# Side-chain swaps in a nanobody against a bacterial RES domain-containing protein

The target was a bacterial RES domain-containing protein: MRTAWRIATDTPTYTADDPSGTGARITGGRWNRKGTPMVYAASSIALACLETLVHIGAGGLPLNRYLVRIDIPDDVWEAAGRLTAATAPIGWDAVPAGKVSLDAGEDWVAAGRSALLLVPSIVVPEEWNVLVNPAHAEAGRLGWGKVRRWVYDARYGGM

The starting nanobody, numbered sequentially along its chain, was: QVQLQESGGGLVQAGGSLRLSCAASGRINSSYIFGWFRQAPGTEREFVAAILWSSGSTYYADSVKGRFTISIDKAKNTVYLQMNSLKPEDTAVYYCAAIDLSGTYTVSIYWGQGTQVTVSS

Structure prediction before any mutation:
């Protein structure tokens, strides 16, 4: 059993541990265009935290954040697609995200090759981000749960 | 609980350098991440750099990669931000942050009071 992590919010229509990929379907991301459901997770809590830090200004300090654990059966993990920083298509790390990483993620989803795609983190390219294709048959075998609240210190508000 | 005090801000011409310091008091454990954020008037606070206390691994915002270096001195419980090749858009109040990942039920973020950096053209 392997574990991936994400930091996510409760909304009026879905919870932080929602497995459907609705958030990324609405906004798009580095590996998905708007309209394609996908879940973005990190291979460690520290990486998940760092990923939030680089985006923290995009709406202030959010409330209703949780650390979400994703439990992955070993055979689902072993079947994952894998890109490394060395094997990923040139330009995957563009800022803002470009056609190269978007096409790679879209093609992976459309082909239905695996429930997971392991990709380099733009923050720490030697570590994995874990992408989940919620439409894949094996995605239902993943376990999802909120394990901690993501709470900002009250002293922040004094700014 | 960790308390943070920044220092080293000031006025500098474009192309110049400054080093910020963040002195941490209290108990620090291997699950801490330290970071620098900045905020210009009328903007949202943005991430600058982070460092894992245990490993010394570092992470940078794209806007500062190659110009800024975050480091730690564990003996002094101090985090540094070396800022080189400064630009007017780097002008902001810089905040040190400490993130404690060890909590059973919460993840806590502690902030310093901030230090002003002003880069003139």

All structures and changes in binding were computed from predicted interfaces, and none was measured.

## 1. Ile33Leu and Ser102Asn

The first candidate combined Ile33Leu in the binder's CDR1 with Ser102Asn in CDR3. Ile33 had rested against the target's helical residues Ala46, Cys49 and Leu50, while Ser102 had grazed target Arg148. Predicted binding after the swaps was weaker, so the starting design remained the parent sequence. No reliable pose emerged, and neither swap could be blamed individually.

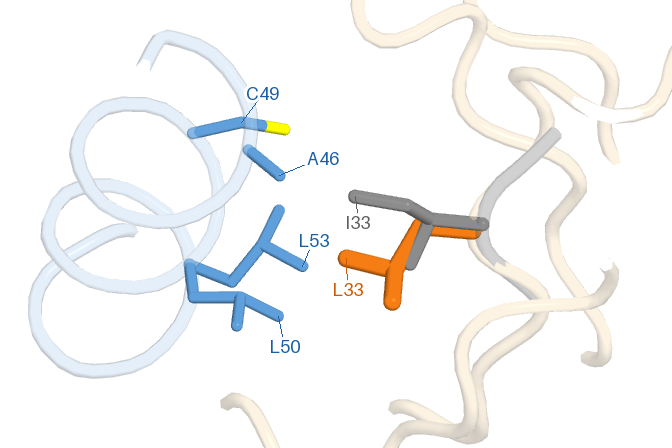
Ile33Leu is overlaid on the parent's pose, with the old side chain gray, the new one orange, and target Ala46, Cys49, Leu50 and Leu53 blue. Here and below, any dashes link polar atoms that lie close in one sampled model; the description keeps to bonds found in a majority of the models.

## 2. Leu101Gly and Tyr105Lys

Leu101Gly and Tyr105Lys both altered CDR3. Leu101 had nestled among target Ile45, Ala46, Cys49 and Trp150, with a backbone hydrogen bond to Arg148, and Tyr105 had paired backbones with target Arg149. When this candidate was tried, modelled binding dropped. Its contacts were uncertain, but glycine may have left a nonpolar patch uncovered, or lysine may have been repelled by the arginines.

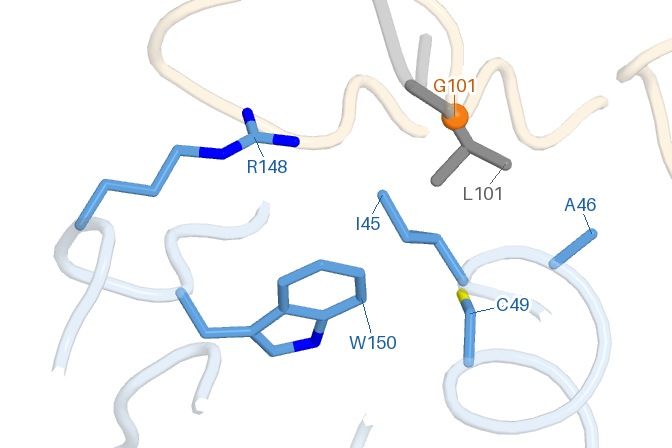
Leu101Gly is shown with target Ile45, Ala46, Cys49, Arg148 and Trp150.

## 3. Ile99Phe

Ile99Phe enlarged a CDR3 side chain that had lain against target Cys49 and Leu53. Introduced into the binder, it compromised the predicted affinity. The complex could not be modelled with confidence, though a rigid ring may have been too bulky so close to the helix.

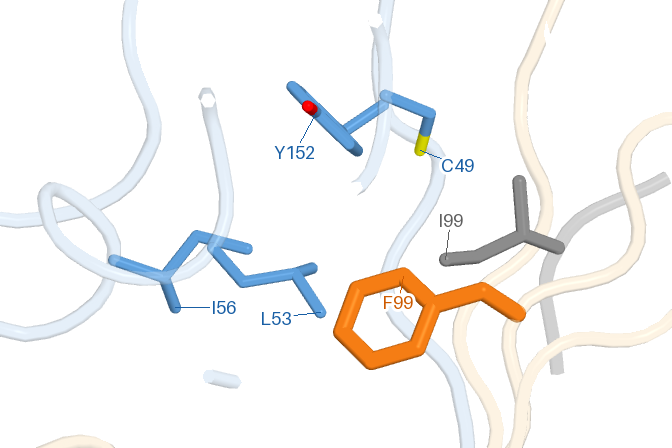
Ile99Phe is shown with target Cys49, Leu53, Ile56 and Tyr152.

## 4. Gly103Asp

Gly103Asp added an acidic side chain where the CDR3 backbone had hydrogen-bonded to target Arg148. Relative to the parent sequence, the candidate was predicted to bind worse. No dependable structure was obtained. Although aspartate can pair with arginine, the loop may have needed a backbone conformation that glycine adopts more easily.

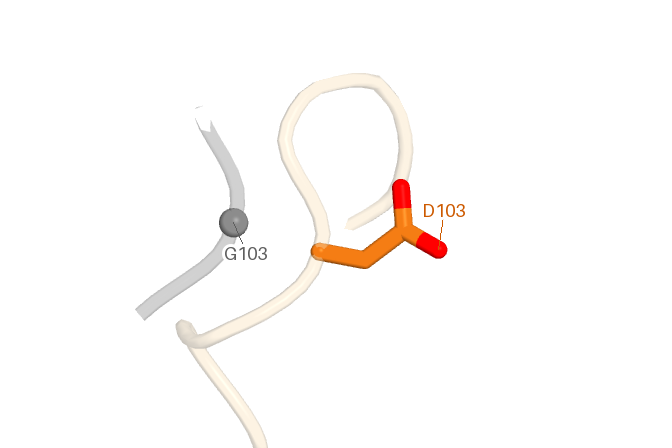
Gly103Asp is shown with no target residue near enough to draw.

## 5. Ile109Val

Ile109Val shortened a CDR3 residue that had leaned on target Tyr152 and paired backbones with Asp153. Introduced into the parent sequence, it produced a loss in computed binding. The new contacts were unresolved, but since valine can make the same backbone bonds, reduced nonpolar contact was a plausible cause.

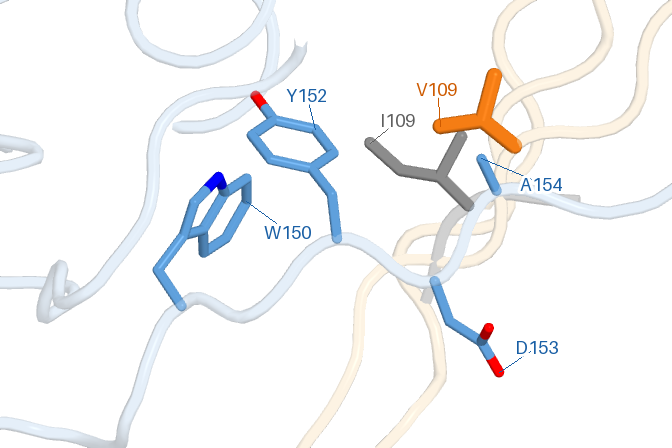
Ile109Val is shown with target Trp150, Tyr152, Asp153 and Ala154.

## 6. Leu101Met

Leu101Met replaced the CDR3 leucine that had sat between the target's helix and Trp150. The candidate's predicted affinity was lower than that of the parent sequence. Its placement was uncertain. Methionine is also nonpolar but is more flexible, which suggested that hydrophobicity alone was insufficient here.

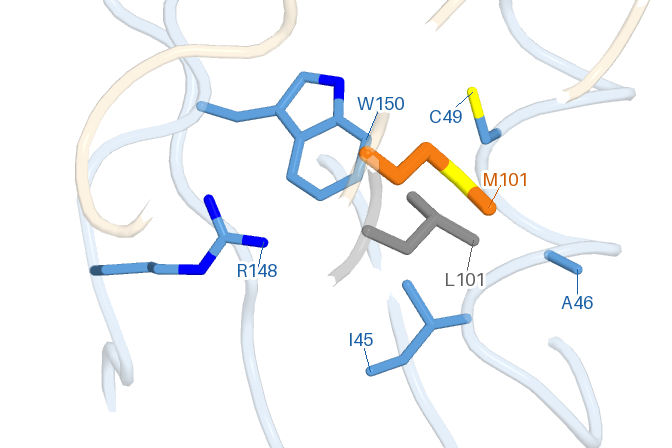
Leu101Met is shown with target Ile45, Ala46, Cys49, Arg148 and Trp150.

## 7. Ala50Val

Ala50Val enlarged a CDR2 residue that had only brushed target Leu50 and Leu53. Computed binding after the swap was weaker. No trustworthy pose showed why, although branched valine may have crowded the target helix or neighbouring binder residues.

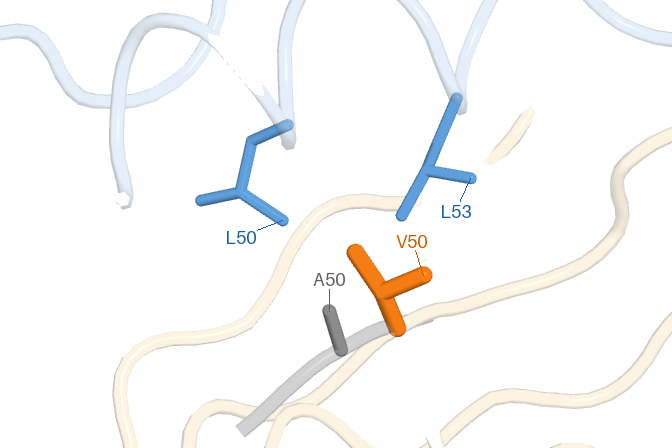
Ala50Val is shown with target Leu50 and Leu53.

## 8. Val107Phe and Ile109Tyr

Val107Phe and Ile109Tyr put aromatic rings into CDR3. Val107 had touched target Arg148 and Trp150 and paired backbones with Arg149 and Val151, while Ile109 had met target Tyr152 and Asp153. With both swaps in place, modelled binding fell. The geometry remained unsettled, but either ring might have pushed the paired backbones apart.

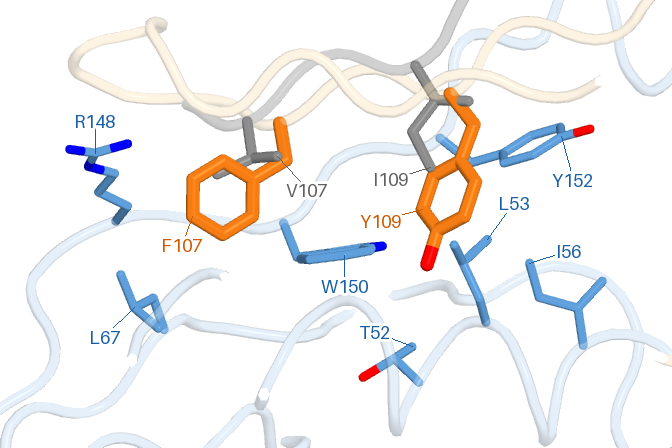
Val107Phe and Ile109Tyr are shown with target residues including Leu53, Arg148, Trp150 and Tyr152.

## 9. Leu101Asp and Ile109Leu

Leu101Asp placed a charge at the binder position facing target Ile45, Cys49 and Trp150, and Ile109Leu moved the branch point of the side chain against target Tyr152. Together they compromised the predicted affinity. No convincing pose was found. Burying a carboxylate would probably be costly, though its effect was not separated from that of the new leucine.

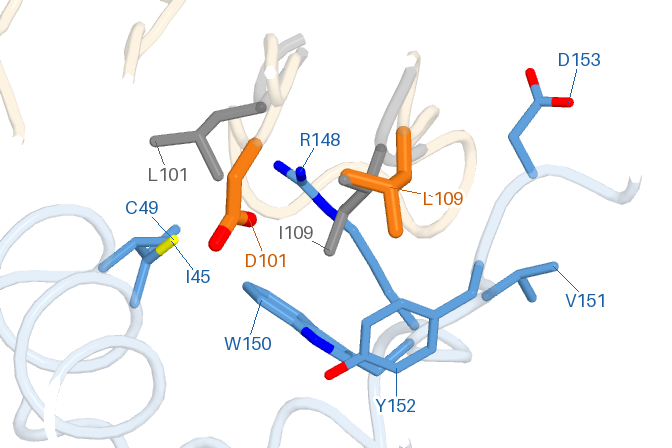
Leu101Asp and Ile109Leu are overlaid on the parent's pose, with target residues including Ile45, Cys49, Trp150 and Tyr152.

## 10. Leu52Phe

Leu52Phe changed a CDR2 residue that had rested on target Leu50. The candidate was expected to bind worse than the parent sequence. Its contacts could not be assigned, but a broad, flat ring may have fitted the helical surface less well than leucine.

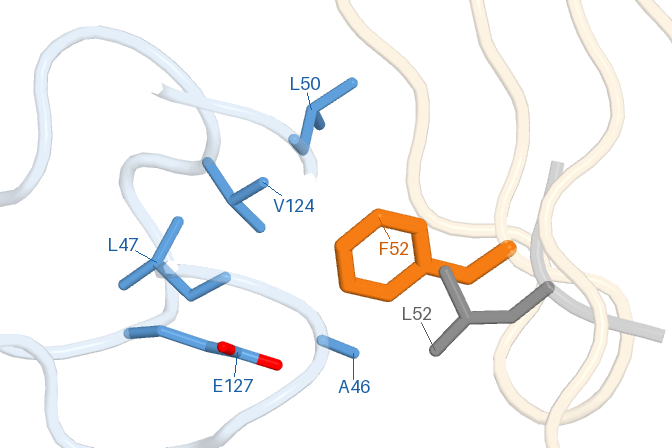
Leu52Phe is shown with target Ala46, Leu47, Leu50, Val124 and Glu127.

## 11. Tyr105Thr

Tyr105Thr removed the ring from a CDR3 residue that had held target Arg149 through a backbone hydrogen bond. The swap produced a gain in predicted binding, and this candidate became the parent sequence.

Thr105 only skimmed target Arg148 and Arg149. Elsewhere, binder Glu44, Ile99 and Thr106 lost contact with target Gly59, Cys49 and Val151, respectively. The contacts thus did not explain the gain, though threonine's preference for extended backbones may have suited the loop.

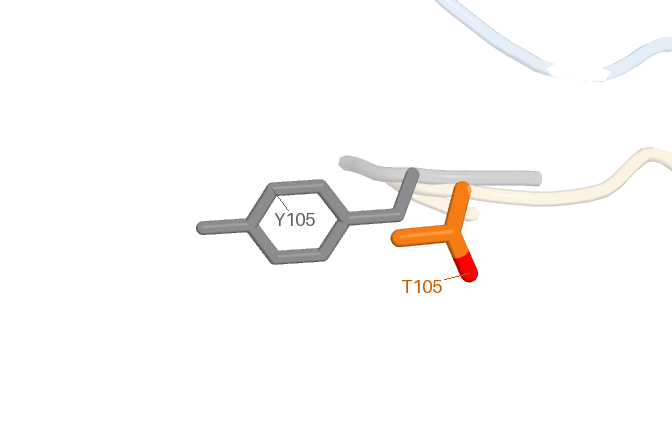
Tyr105Thr is shown with no target residue close enough to appear.

## 12. Leu101Pro

Leu101Pro altered the binder position that still contacted target Ile45, Ala46, Cys49 and Trp150 and hydrogen-bonded to Arg148. Computed affinity was lower than that of the new parent sequence. No reliable structure resulted. In this sequence, proline's backbone restraint may not have compensated for the loss of leucine's reach.

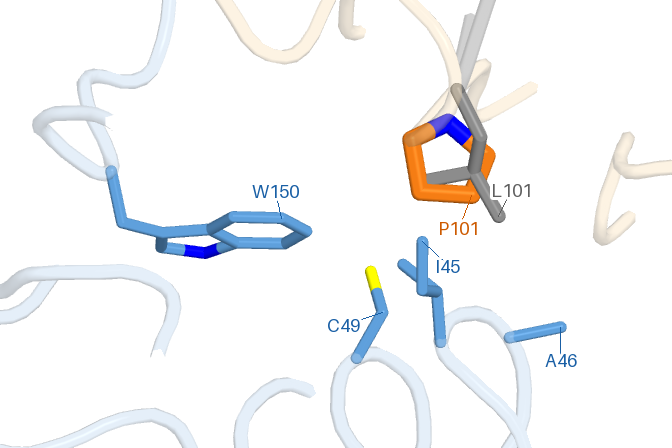
Leu101Pro is shown with target Ile45, Ala46, Cys49 and Trp150.

## 13. Thr104Arg

Thr104Arg introduced a positive charge at a CDR3 position in glancing contact with target Val147 and Arg148. Predicted binding after the swap was about the same, and the parent sequence was retained. Arg104 merely grazed target Arg148, suggesting that its charge could stay in solvent at little cost.

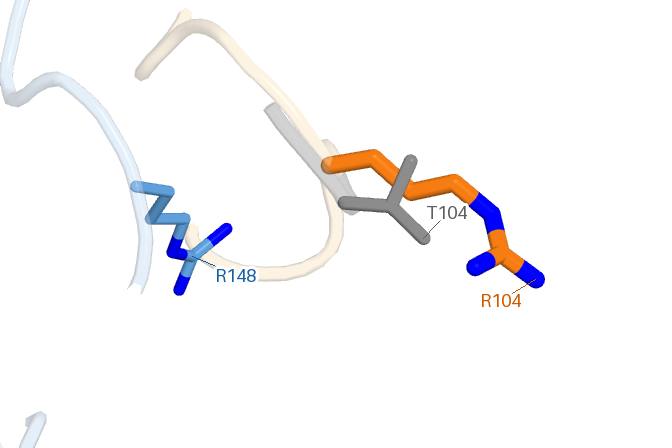
Thr104Arg is shown with target Arg148.

## 14. Thr105Ser and Ile109Ala

Thr105Ser and Ile109Ala trimmed two CDR3 side chains. Thr105 had lightly touched target Arg148 and Arg149, while Ile109 had pressed against target Tyr152. When the pair was tried, modelled binding dropped sharply. The pose was uncertain. Lost packing against Tyr152 would agree with the Ile109Val result, but serine may also have contributed.

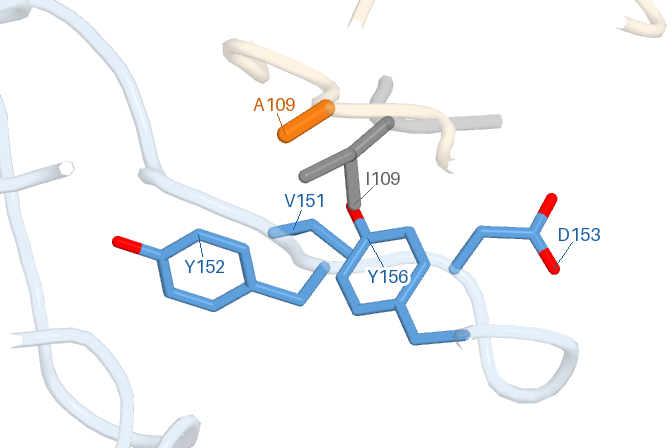
Ile109Ala is shown with target Val151, Tyr152, Asp153 and Tyr156.

## 15. Tyr110Leu

Tyr110Leu replaced a CDR3 tyrosine that, in the parent sequence, had hydrogen-bonded to target Arg155. Introduced into the binder, it improved the predicted affinity and was carried forward alongside Tyr105Thr.

Leu110 made no persistent target contact, although binder Ile99 regained its contact with target Cys49. The local contacts did not account for the improvement, which may have arisen indirectly from how the loop settled.

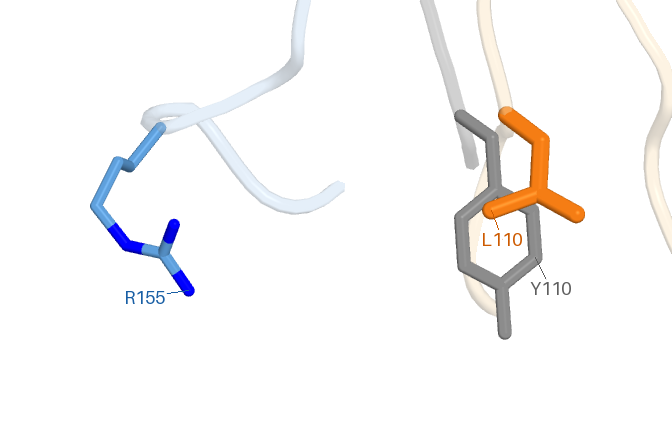
Tyr110Leu is shown with target Arg155.

## 16. Tyr59Ala and Leu101Pro

Tyr59Ala in CDR2 was combined with Leu101Pro in CDR3. Tyr59 had lain against target Val123, and Leu101 against target Ile45, Ala46, Cys49 and Trp150. Relative to the parent sequence, the candidate was predicted to bind better, and both swaps were kept.

Ala59 touched target Leu50 as well as Val123. Pro101 gave up target Ala46 but preserved the other contacts, including the backbone bond to Arg148. Binder Ala50 closed onto target Leu50, and binder Leu52 and Ser55 reached target Glu127, the serine by a hydrogen bond. Binder Ile99 again lost target Cys49.

Removing the tyrosine ring may have let CDR2 approach more closely. Because proline alone had been unfavorable in an earlier parent, its acceptance here may have depended on Ala59, Leu110 or both.

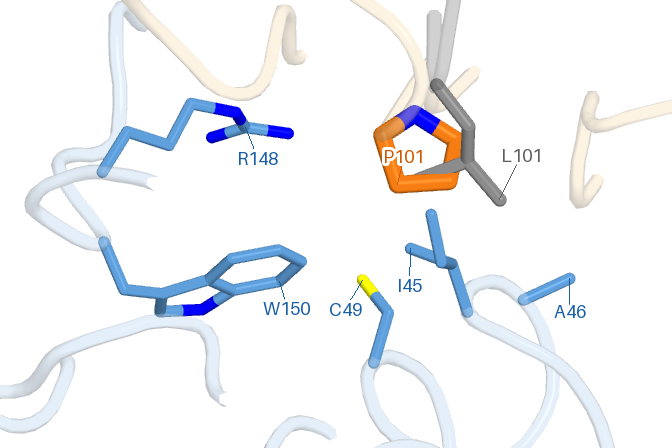
Leu101Pro is shown with target Ile45, Ala46, Cys49, Arg148 and Trp150.

## What the predictions favored

The best design carried Tyr59Ala, Leu101Pro, Tyr105Thr and Tyr110Leu. Its interface was modelled with confidence, and its predicted binding was far better than that of the starting nanobody.

Its sequence was: QVQLQESGGGLVQAGGSLRLSCAASGRINSSYIFGWFRQAPGTEREFVAAILWSSGSTAYADSVKGRFTISIDKAKNTVYLQMNSLKPEDTAVYYCAAIDPSGTTTVSILWGQGTQVTVSS

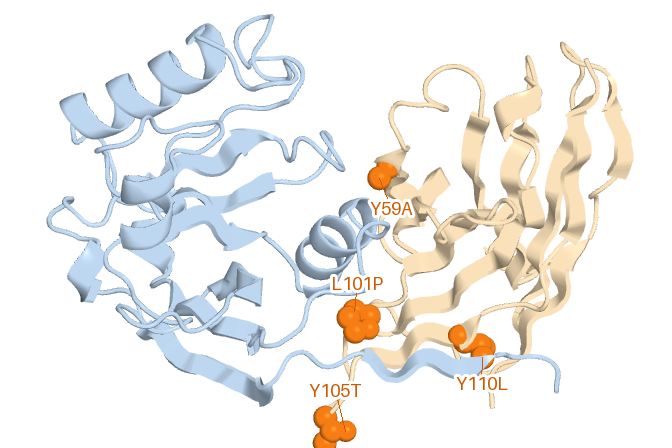
The whole final complex is shown with the target pale blue, the binder pale orange, and side chains that differ from the start as orange spheres.

The predictions favored compact nonpolar side chains over the target's helical surface from Ile45 to Leu53, supplied by binder Ile33, Ala50, Leu52, Ala59 and Ile99. Position 101 bridged that surface and target Trp150, with leucine preferred except when proline came with the other final swaps. Nearby, binder Ser55 and Ser57 offered hydrogen bonds to target Glu127, while framework Phe37 and Phe47 covered target Ile56 and Val54.

They also favored an extended binder segment in which Val107, Ile109 and Trp111 paired backbones with target Val151, Asp153, Arg155 and Gly157. The branched side chains at 107 and 109 lay against target Trp150 and Tyr152, and in the final complex binder Leu110 contacted target Arg155 through Gly157. Threonine was preferred to tyrosine at binder position 105, and position 104 tolerated arginine.

The binder changes to avoid, by these predictions, were added bulk at 50, 52 or 99, methionine at 101, aspartate at 103 and a shorter side chain at 109. Aromatic rings at 107 and 109, and glycine or aspartate at 101, were also disfavored, though they were tested only in paired swaps.